User: What surface of the target does this antibody Fv cover?

The target, a DUF3253 domain-containing protein from Sneathiella: MTDARNKSDDEATSPAEEDPVIGYILRAVSSGKDVAPQEIAAAIAADRAKPTAPEDIWRKYMTAVRQQAIHLARQDKLLIIRKGEVADPNDFKGLYKLRKVSSD

The starting binder: VH: EVQLVESGGGLVQPGGSLKLSCAASGFTFSDYNMNWVRQAPGKGLEWVARIKNKKLDGDTYYADSVKDRFTISRDDSKNTAYLQMNNLKTEDTAVYYCARLEKYFPYPLDYWGQGTLVTVSS VL: QTVVTQEPSLTVSPGGTVTLTCGSSTGAVTFPHLPNWVQQKPGQAPRGLIGSTDNRASGTPARFSGSLLGGKAALTLSGVQPEDEAEYYCLLYYRGRRVFGGGTKLTVL

This is the structural model for those sequences.
């Protein structure tokens, strides 16, 4: 973003580690398909859950997926879709899907 | 080009051991989960084992039919996955495939080797 | 023991549409089962067609589509070609384990 400090390798680049859930969301939507949050939660669980975890452990990732989806949508980095329409990330209820932000 | 090449199959007596290798090329092997899948003559596919990439944790998973007898491992410096098979039984007779699990959603088993035949017979 | 069930065989005419199904002995198939579809032509190694219900792997023709339908995973072929004659396996995820169905032999006549 900012060039004022830039040389290409910014000296203030002690990076805040991105929440891994963001990576799962952005990769899942990268094809342009609308993706249910359950698919993303299942992907996280398939990678990270231990074999001893309950069969429904993916549900615990649903809250994290929702929180990060809202975070990304507020930054205009993701669309939340309800009934085929872009929803307000600050005020939506019920079933939703996630869509990547397209540039025209 | 992605390639997976299995080797180490052969004829072995019941109770014997074999170690299979899966040599990988054309991709960053250390980023991927690797699987072994087998197919008995004239039968369908049976998933055998999975090893995660070490970035995730390197954990291993086994089908109940091979648990405690088979060990999956990997050597990322050699781009190779392995299947150590101990206490082999006649029902372990199969073509053994290695397959790559895509590292990100949607997780297809996208590339497979040509297989190596293991025959367990007296 | 977890069993994944597919039709043993199906027949379709060239240009036709056919749907293969994949059921679980544990109940309805849902997104967390991460349904995969794998194609194996006679004498060849398998290849992945679809991951996570409906996501085509690279190189999978658009005539292959996946879905969840009536509590099962489904693979639909629209506009079937003679080269689609093959065995099709579904693969479901269960807490670190994966379980193949018995396979569906698709005959194109």
């Amino acid at each position: 973003m900012t060039d004022a400090r830039n040389k290409s390798d910014d000296e203030a680049t002690s990076p805040a580690e991105e929440d891994p859930v963001i990576g799962y969301i952005l990769r899942a939507v990268s094809s342009g398909k609308d993706v249910a949050p359950q698919e993303i939660a299942a992907a996280i669980a398939a990678d990270r859950a231990k074999p001893t975890a309950p069969e429904d452990i993916w549900r615990k990732y649903m809250t994290a997926v929702r929180q990060q989806a809202i975070h990304l949508a507020r930054q205009d980095k993701l669309l939340i879709i309800r009934k085929g329409e872009v929803a307000d990330p600050n005020d939506f209820k019920g079933l939703y899907k996630l869509r990547k932000v397209s540039s025209d | 080009e992605v390639q997976l090449v299995e080797s180490g199959g052969g004829l072995v007596q019941p109770g014997g051991s074999l170690k299979l290798s899966c040599a990988a090329s054309g991709f960053t092997f250390s980023d991927y989960n690797m699987n072994w899948v087998r197919q008995a003559p004239g039968k369908g596919l049976e998933w055998v084992a999975r090893i995660k990439n070490k970035k995730l944790d390197g954990d291993t998973y086994y089908a109940d039919s091979v648990k405690d007898r088979f060990t999956i491992s990997r050597d990322d410096s050699k781009n190779t996955a392995y299947l150590q098979m101990n206490n082999l039984k006649t029902e372990d007779t199969a073509v053994y495939y290695c397959a790559r699990l895509e590292k990100y959603f949607p997780y297809p088993l996208d590339y497979w080797g040509q297989g190596t035949l293991v025959t367990v017979s007296s | 023991q977890t069993v994944v069930t597919q039709e043993p065989s199906l027949t379709v005419s060239p240009g036709g549409t056919v749907t293969l199904t994949c059921g679980s002995s544990t109940g309805a198939v849902t997104f967390p089962h991460l349904p995969n579809w794998v194609q194996q032509k006679p004498g060849q190694a398998p290849r992945g067609l679809i991951g996570s219900t409906d996501n085509r792997a690279s190189g999978t023709p658009a005539r292959f589509s996946g879905s969840l339908l009536g509590g099962k995973a489904a693979l639909t072929l629209s506009g079937v070609q003679p080269e689609d004659e093959a065995e099709y396996y579904c693969l479901l995820y269960y807490r670190g384990r994966r379980v193949f169905g018995g396979g569906t032999k698709l005959t194109v006549l």

Reply: It covers a largely helical face and neighboring loops, where small alanines lie among charged side chains. Every structure and binding effect here is computed, not measured. HC and LC mark the binder's heavy and light chains, and numbering is sequential along each chain. Each variant is built on, and compared with, the best design so far, the incumbent.

User: If lysine in place of HC Phe105 is the only difference, does binding remain the same?

Reply: No, predicted binding falls sharply. This CDR-H3 ring rests on target Ala28, Val35, Glu39 and Ala43, a mostly nonpolar patch that probably resists burying a charge. The variant has no reliable pose, and the start remains the incumbent.

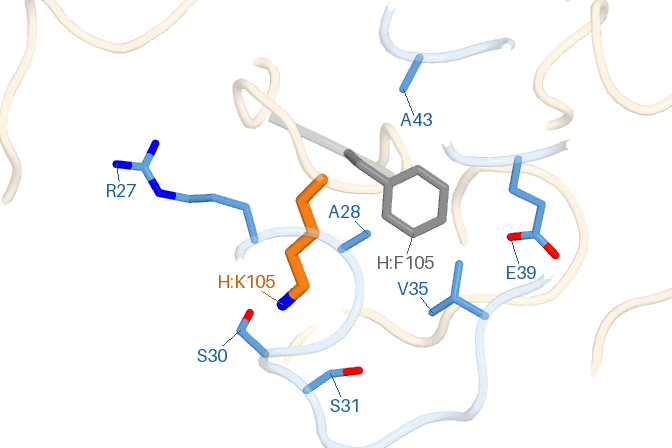
Lysine (orange) in place of HC Phe105 (gray), with target residues including Ala28, Val35, Glu39 and Ala43 (blue). Only one of the repeated predictions is pictured each time, with dashes for its possible hydrogen bonds; the description keeps to bonds found in a majority of the models.

User: Is aspartate in place of HC Tyr104 a step backward?

Reply: No, the prediction is more like standing still. Packing against target Arg27 gives way to a salt bridge with it, plausibly an even trade. HC Lys52 also replaces HC Arg50 in hydrogen bonding to the target Ala46 backbone. Tyrosine stays.

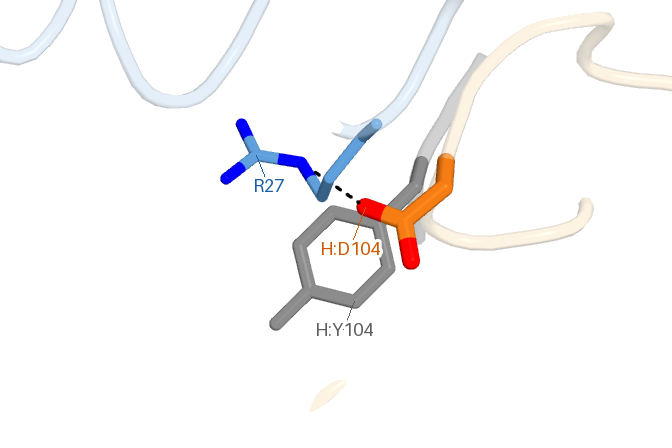
Aspartate in place of HC Tyr104, with target Arg27.

User: Does the variant with aspartate in place of HC Lys52 bind less or more avidly?

Reply: Less avidly, by prediction, so lysine stays. This CDR-H2 side chain donates a hydrogen bond to the backbone of target Asp47. Aspartate cannot, and may repel that acid, though no dependable pose confirms this.

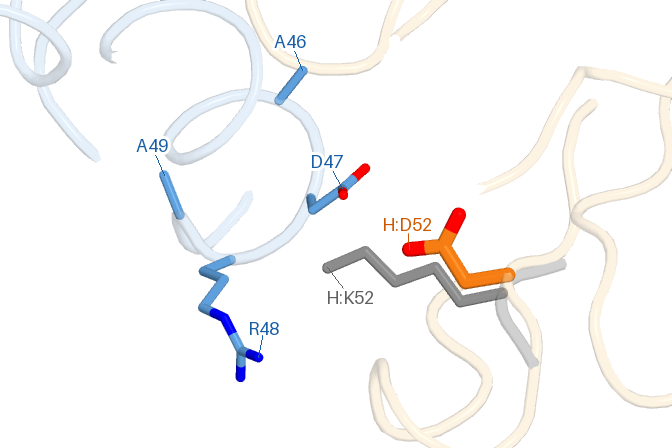
Aspartate in place of HC Lys52, with target Ala46, Asp47 and Arg48.

User: With arginine in place of HC Tyr104, does the binder attach better?

Reply: No, it is expected to attach less well. Tyrosine lies against target Arg27, and since aspartate is tolerated here, repulsion between positive charges is a reasonable inference. The variant's pose is uncertain, and the incumbent stands.

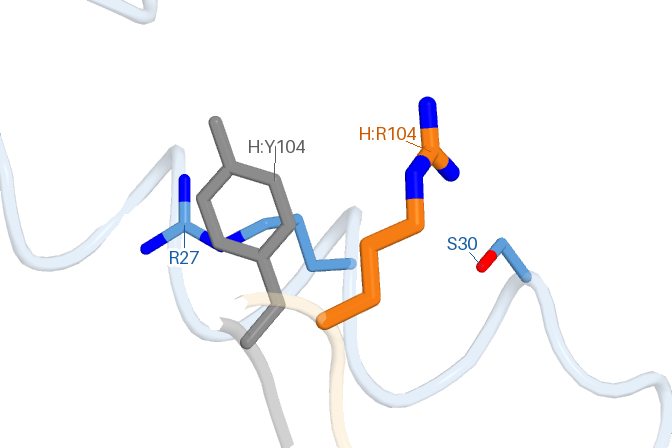
Arginine in place of HC Tyr104, with target Arg27 and Ser30.

User: Is methionine in place of LC Tyr93 a gain or a loss?

Reply: Neither, as modelled. The CDR-L3 tyrosine covers target Ala46, which methionine only grazes, and HC Asp57 loses its salt bridge to target Lys50. These contacts appear dispensable, but the substitution is not kept.

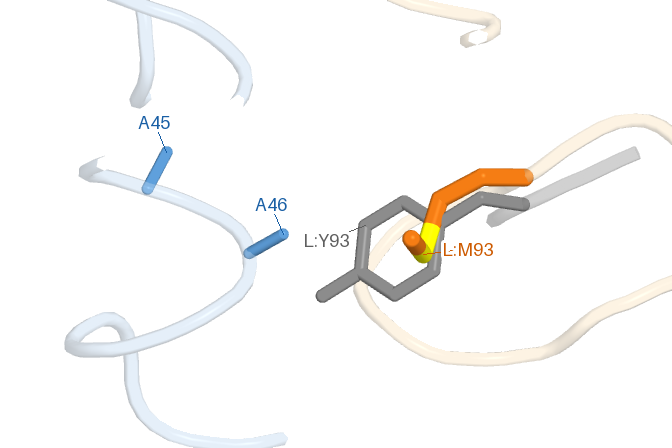
Methionine in place of LC Tyr93, with target Ala45 and Ala46.

User: If leucine in place of HC Lys52 is the only change, does binding stay the same?

Reply: No, predicted binding rises greatly, making this the incumbent. Leucine packs against target Asp47 instead of bonding to its backbone, and the binder repositions. HC Tyr61 now hydrogen bonds to that backbone, HC Leu56 meets target Tyr24, and HC Asp57 switches its salt bridge from target Lys50 to Arg48. The benefit may come from this whole rearrangement.

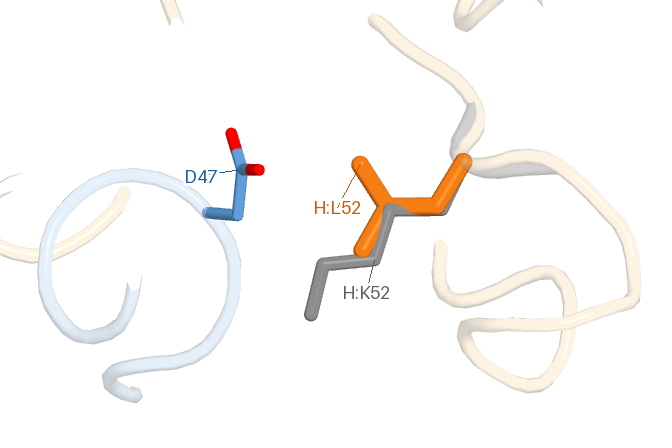
Leucine in place of HC Lys52, with target Asp47 and the old binder laid onto the new pose.

User: Is leucine in place of HC Pro106 a step backward?

Reply: Yes, computed binding worsens, so proline stays. It sits on target Ala43, whereas leucine finds no lasting partner, and HC Leu56 leaves target Tyr24. This arrangement seems to offer the larger side chain nowhere useful to go.

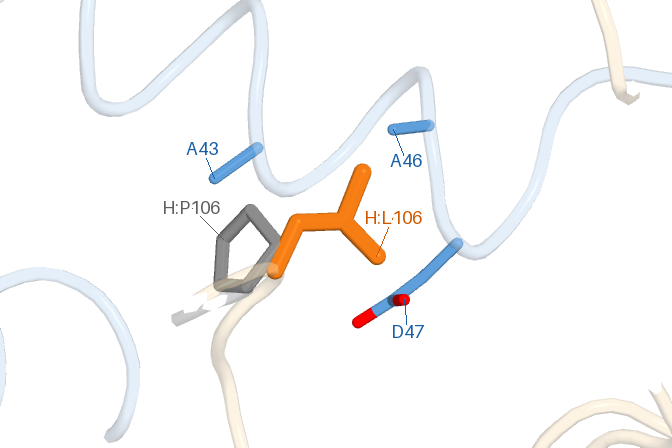
Leucine in place of HC Pro106, with target Ala43, Ala46 and Asp47.

User: With methionine in place of HC Tyr104, does the variant bind less or more avidly?

Reply: Far less avidly, the prediction says. The incumbent's ring spans target Pro20, Gly23, Tyr24 and Arg27. Methionine offers neither that flat surface nor aspartate's complementary charge, a possible explanation, though its pose is unresolved. Tyrosine stays.

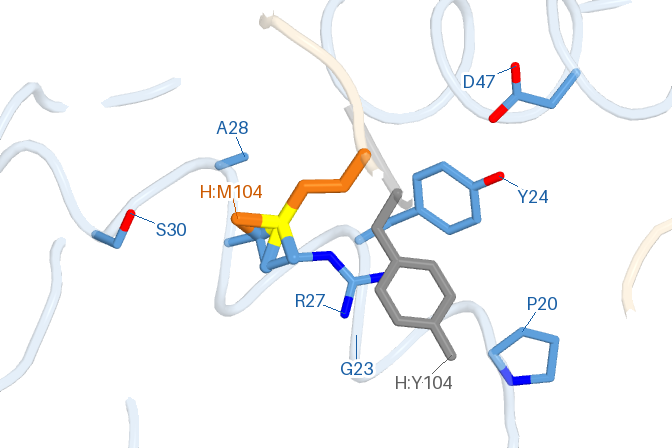
Methionine in place of HC Tyr104, with target Pro20, Gly23, Tyr24 and Arg27.

User: Does the binder attach better with tyrosine in place of HC Gly58?

Reply: No, modelled attachment is weaker, and glycine stays. Neither residue holds a contact with the target, so contacts do not explain this. CDR-H2 may need glycine's backbone freedom.

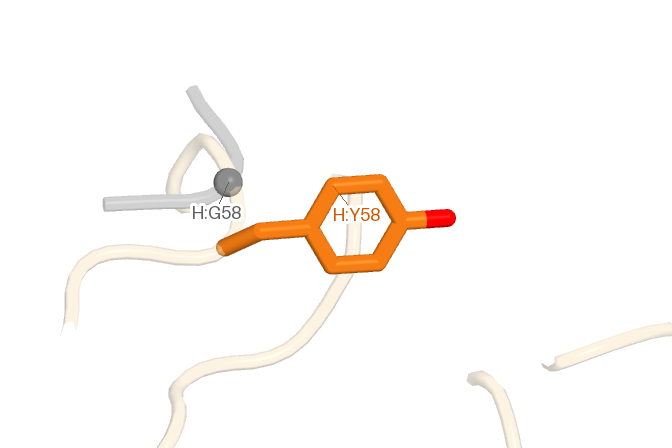
Tyrosine in place of HC Gly58, with no target residue near enough to draw.

User: Is tyrosine in place of HC Asn33 a gain or a loss?

Reply: A predicted gain, and the new incumbent. Asparagine in CDR-H1 hardly reaches target Asp47, while the longer tyrosine both packs against it and hydrogen bonds to it, which likely helps. LC Asn55 adds a hydrogen bond to target Lys33, although HC Leu56 leaves target Tyr24 and HC Tyr104 leaves target Pro20.

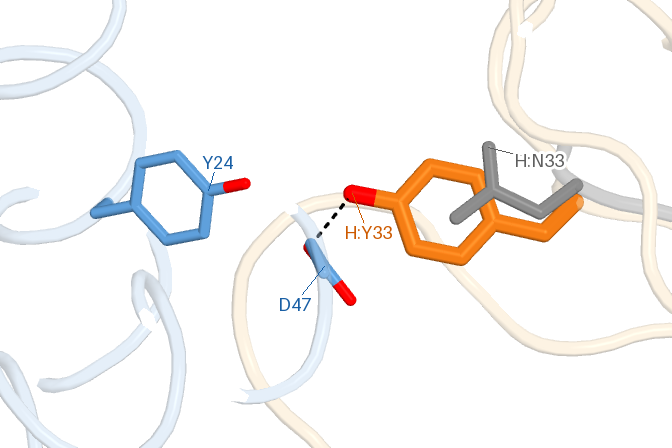
Tyrosine in place of HC Asn33, with target Tyr24 and Asp47.

User: If leucine in place of HC Pro106 is the only difference from this incumbent, does binding remain the same?

Reply: No, computed binding increases, and this variant becomes the incumbent. Leucine keeps proline's contact with target Ala43 and extends to Arg27 and Ala28. The binder resettles, bringing HC Phe105 onto target Ala46 and HC Leu56 onto target Asp47, while HC Arg50 loses its bonds to both. The same substitution fares worse without HC Tyr33, suggesting that tyrosine makes this pose accessible.

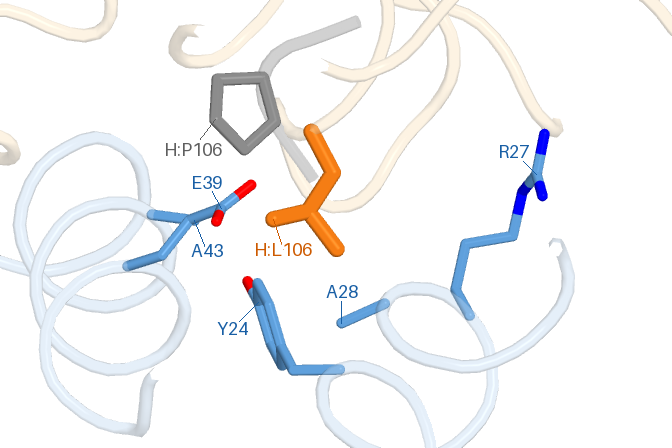
Leucine in place of HC Pro106, with target Arg27, Ala28 and Ala43.

User: Is valine in place of HC Leu106 a step backward?

Reply: Yes, predicted binding worsens. Valine still meets target Arg27 and Ala28 but misses Ala43, and LC Leu34 comes off target Ala42. Leucine stays, its extra length apparently needed to span this patch.

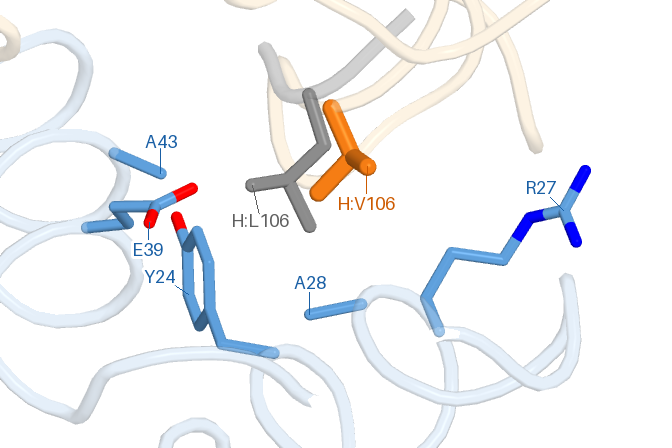
Valine in place of HC Leu106, with target Arg27, Ala28 and Ala43.

User: Does the variant with glutamine in place of HC Phe105 bind less or more avidly?

Reply: About equally, as modelled. The ring now lies on target Ala46 and Asp47. Glutamine packs only against Asp47 but also hydrogen bonds to it, perhaps offsetting losses that include the bonds from LC Ser52 and LC Asn55 to target Glu39. Phenylalanine stays.

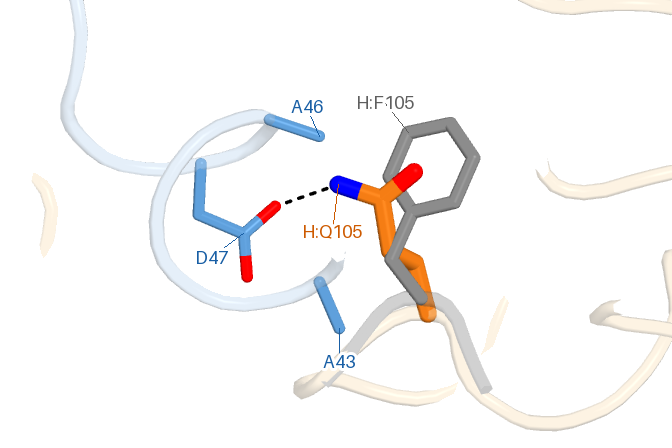
Glutamine in place of HC Phe105, with target Ala43, Ala46 and Asp47.

User: With aspartate in place of HC Leu52, does the binder attach better?

Reply: No, it is expected to attach about as before, so leucine stays. Leucine only brushes target Asp47 in this pose, and aspartate has no stable partner. Given aspartate's earlier penalty, the position seems to matter less now that the binder has moved.

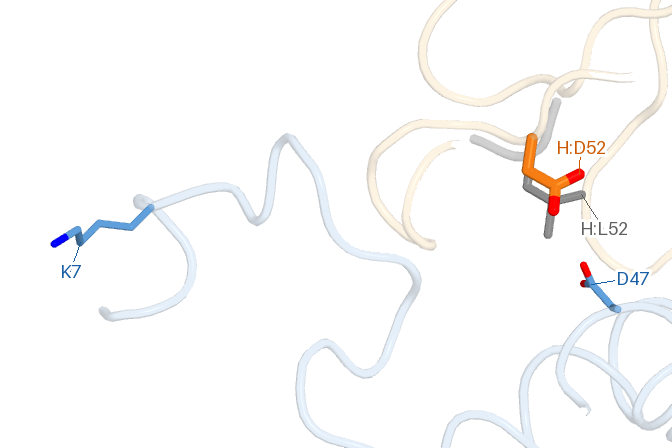
Aspartate in place of HC Leu52, with target Lys7 and Asp47.

User: Is asparagine in place of HC Asp57 a gain or a loss?

Reply: Neither, by prediction. The aspartate no longer forms a salt bridge, and asparagine also stays unengaged, so removing the charge presumably costs little. The incumbent stands.

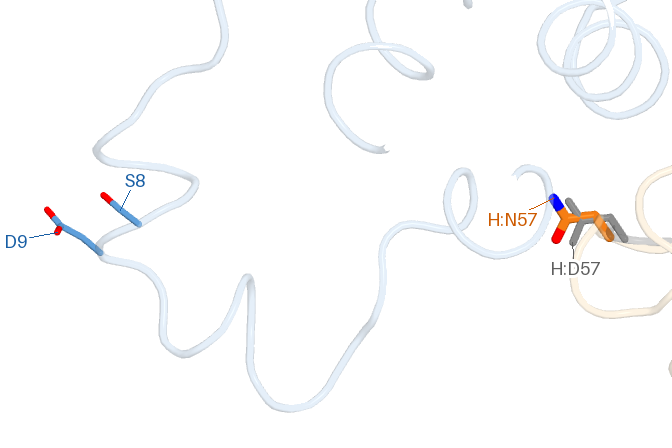
Asparagine in place of HC Asp57, with target Ser8 and Asp9.

User: If isoleucine in place of HC Phe105 is the only change, does binding stay the same?

Reply: No, computed binding drops steeply. Isoleucine gives up target Ala46 and Asp47 and merely skims Tyr24, while LC hydrogen bonds to target Glu39 disappear. With glutamine tolerated, reaching target Asp47 seems to matter more than being hydrophobic. Phenylalanine stays.

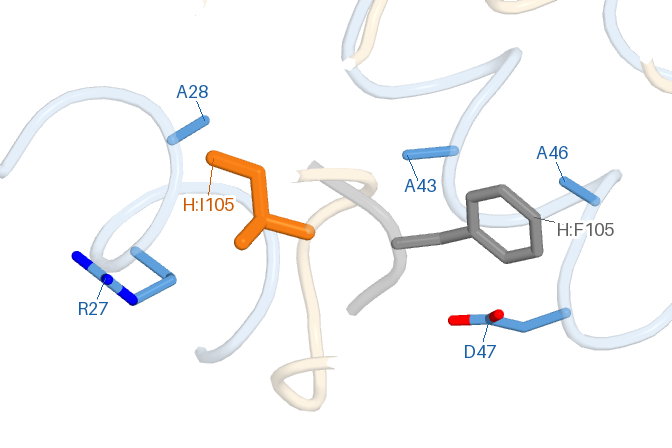
Isoleucine in place of HC Phe105, with target Ala43, Ala46 and Asp47.

User: Is tryptophan in place of LC Pro32 a step backward?

Reply: No, predicted binding roughly stands still. Either residue in CDR-L1 rests on target Ala42 and Trp58, so the added bulk apparently buys little. LC Arg95 shifts its packing from target Glu55 to Pro51. The substitution is not kept.

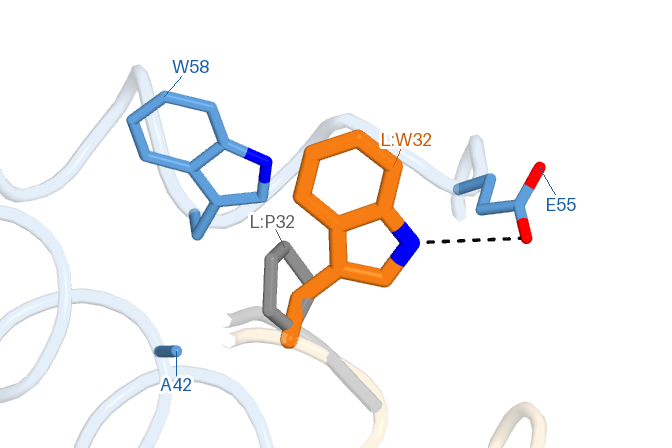
Tryptophan in place of LC Pro32, with target Ala42, Glu55 and Trp58.

User: With glutamate in place of HC Lys55, does the variant bind less or more avidly?

Reply: About equally, by computation, so lysine stays. It has no settled contact, whereas glutamate forms a salt bridge with target Arg48. The cost of shedding water, or the lost bond from LC Ser52 to target Glu39, may cancel the benefit.

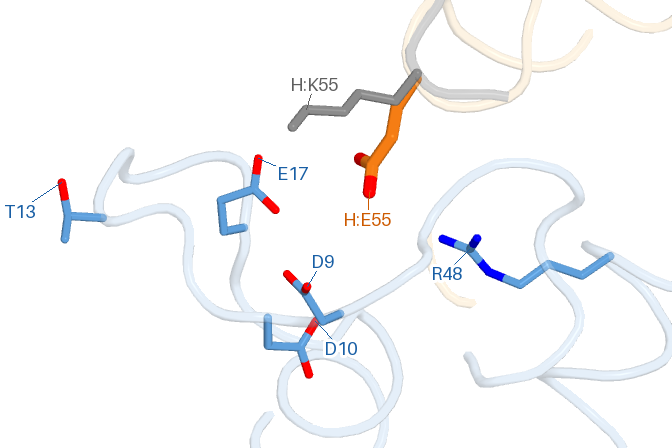
Glutamate in place of HC Lys55, with target residues including Glu17 and Arg48.

User: Which design comes out best overall?

Reply: The one with tyrosine in place of HC Asn33, leucine in place of HC Lys52 and leucine in place of HC Pro106. It is predicted to bind far better than the start, with a confidently modelled interface.

Its sequence: VH: EVQLVESGGGLVQPGGSLKLSCAASGFTFSDYYMNWVRQAPGKGLEWVARILNKKLDGDTYYADSVKDRFTISRDDSKNTAYLQMNNLKTEDTAVYYCARLEKYFLYPLDYWGQGTLVTVSS VL: QTVVTQEPSLTVSPGGTVTLTCGSSTGAVTFPHLPNWVQQKPGQAPRGLIGSTDNRASGTPARFSGSLLGGKAALTLSGVQPEDEAEYYCLLYYRGRRVFGGGTKLTVL

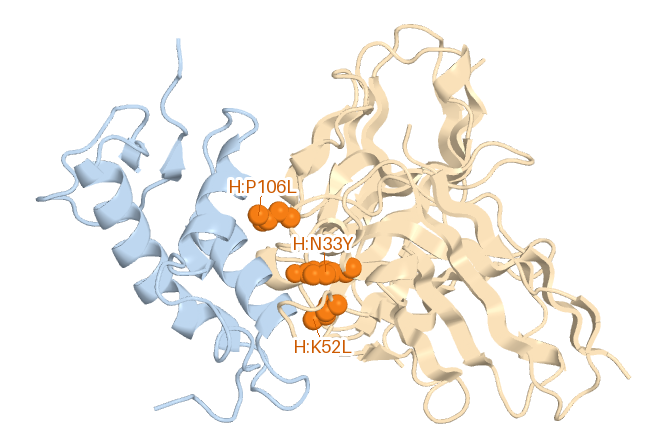
The whole final complex, with the target pale blue, the binder pale orange and side chains that differ from the start as orange spheres.

User: What does this target want from a binder?

Reply: The predictions favor surrounding target Asp47 with uncharged side chains that pack or donate hydrogen bonds: tyrosine at HC 33, leucine at HC 56, and phenylalanine or glutamine at HC 105. Leucine at HC 52 helps in the early pose and matters less afterward.

Around target Arg27, they favor tyrosine's flat ring at HC 104 and, once HC Tyr33 is present, leucine at HC 106, long enough to span target Ala28 and Ala43. HC Glu102 supplies a salt bridge to that arginine. The LC covers target Lys33, Glu39, Ala42, Ala46 and Trp58, and tolerates the substitutions tried at LC 32 and LC 93.

They disfavor arginine or methionine at HC 104, lysine or isoleucine at HC 105, valine at HC 106 and tyrosine at HC 58, each in the setting where it is tried. An added salt bridge need not improve predicted binding, and a side chain's value can reverse when a neighbor changes.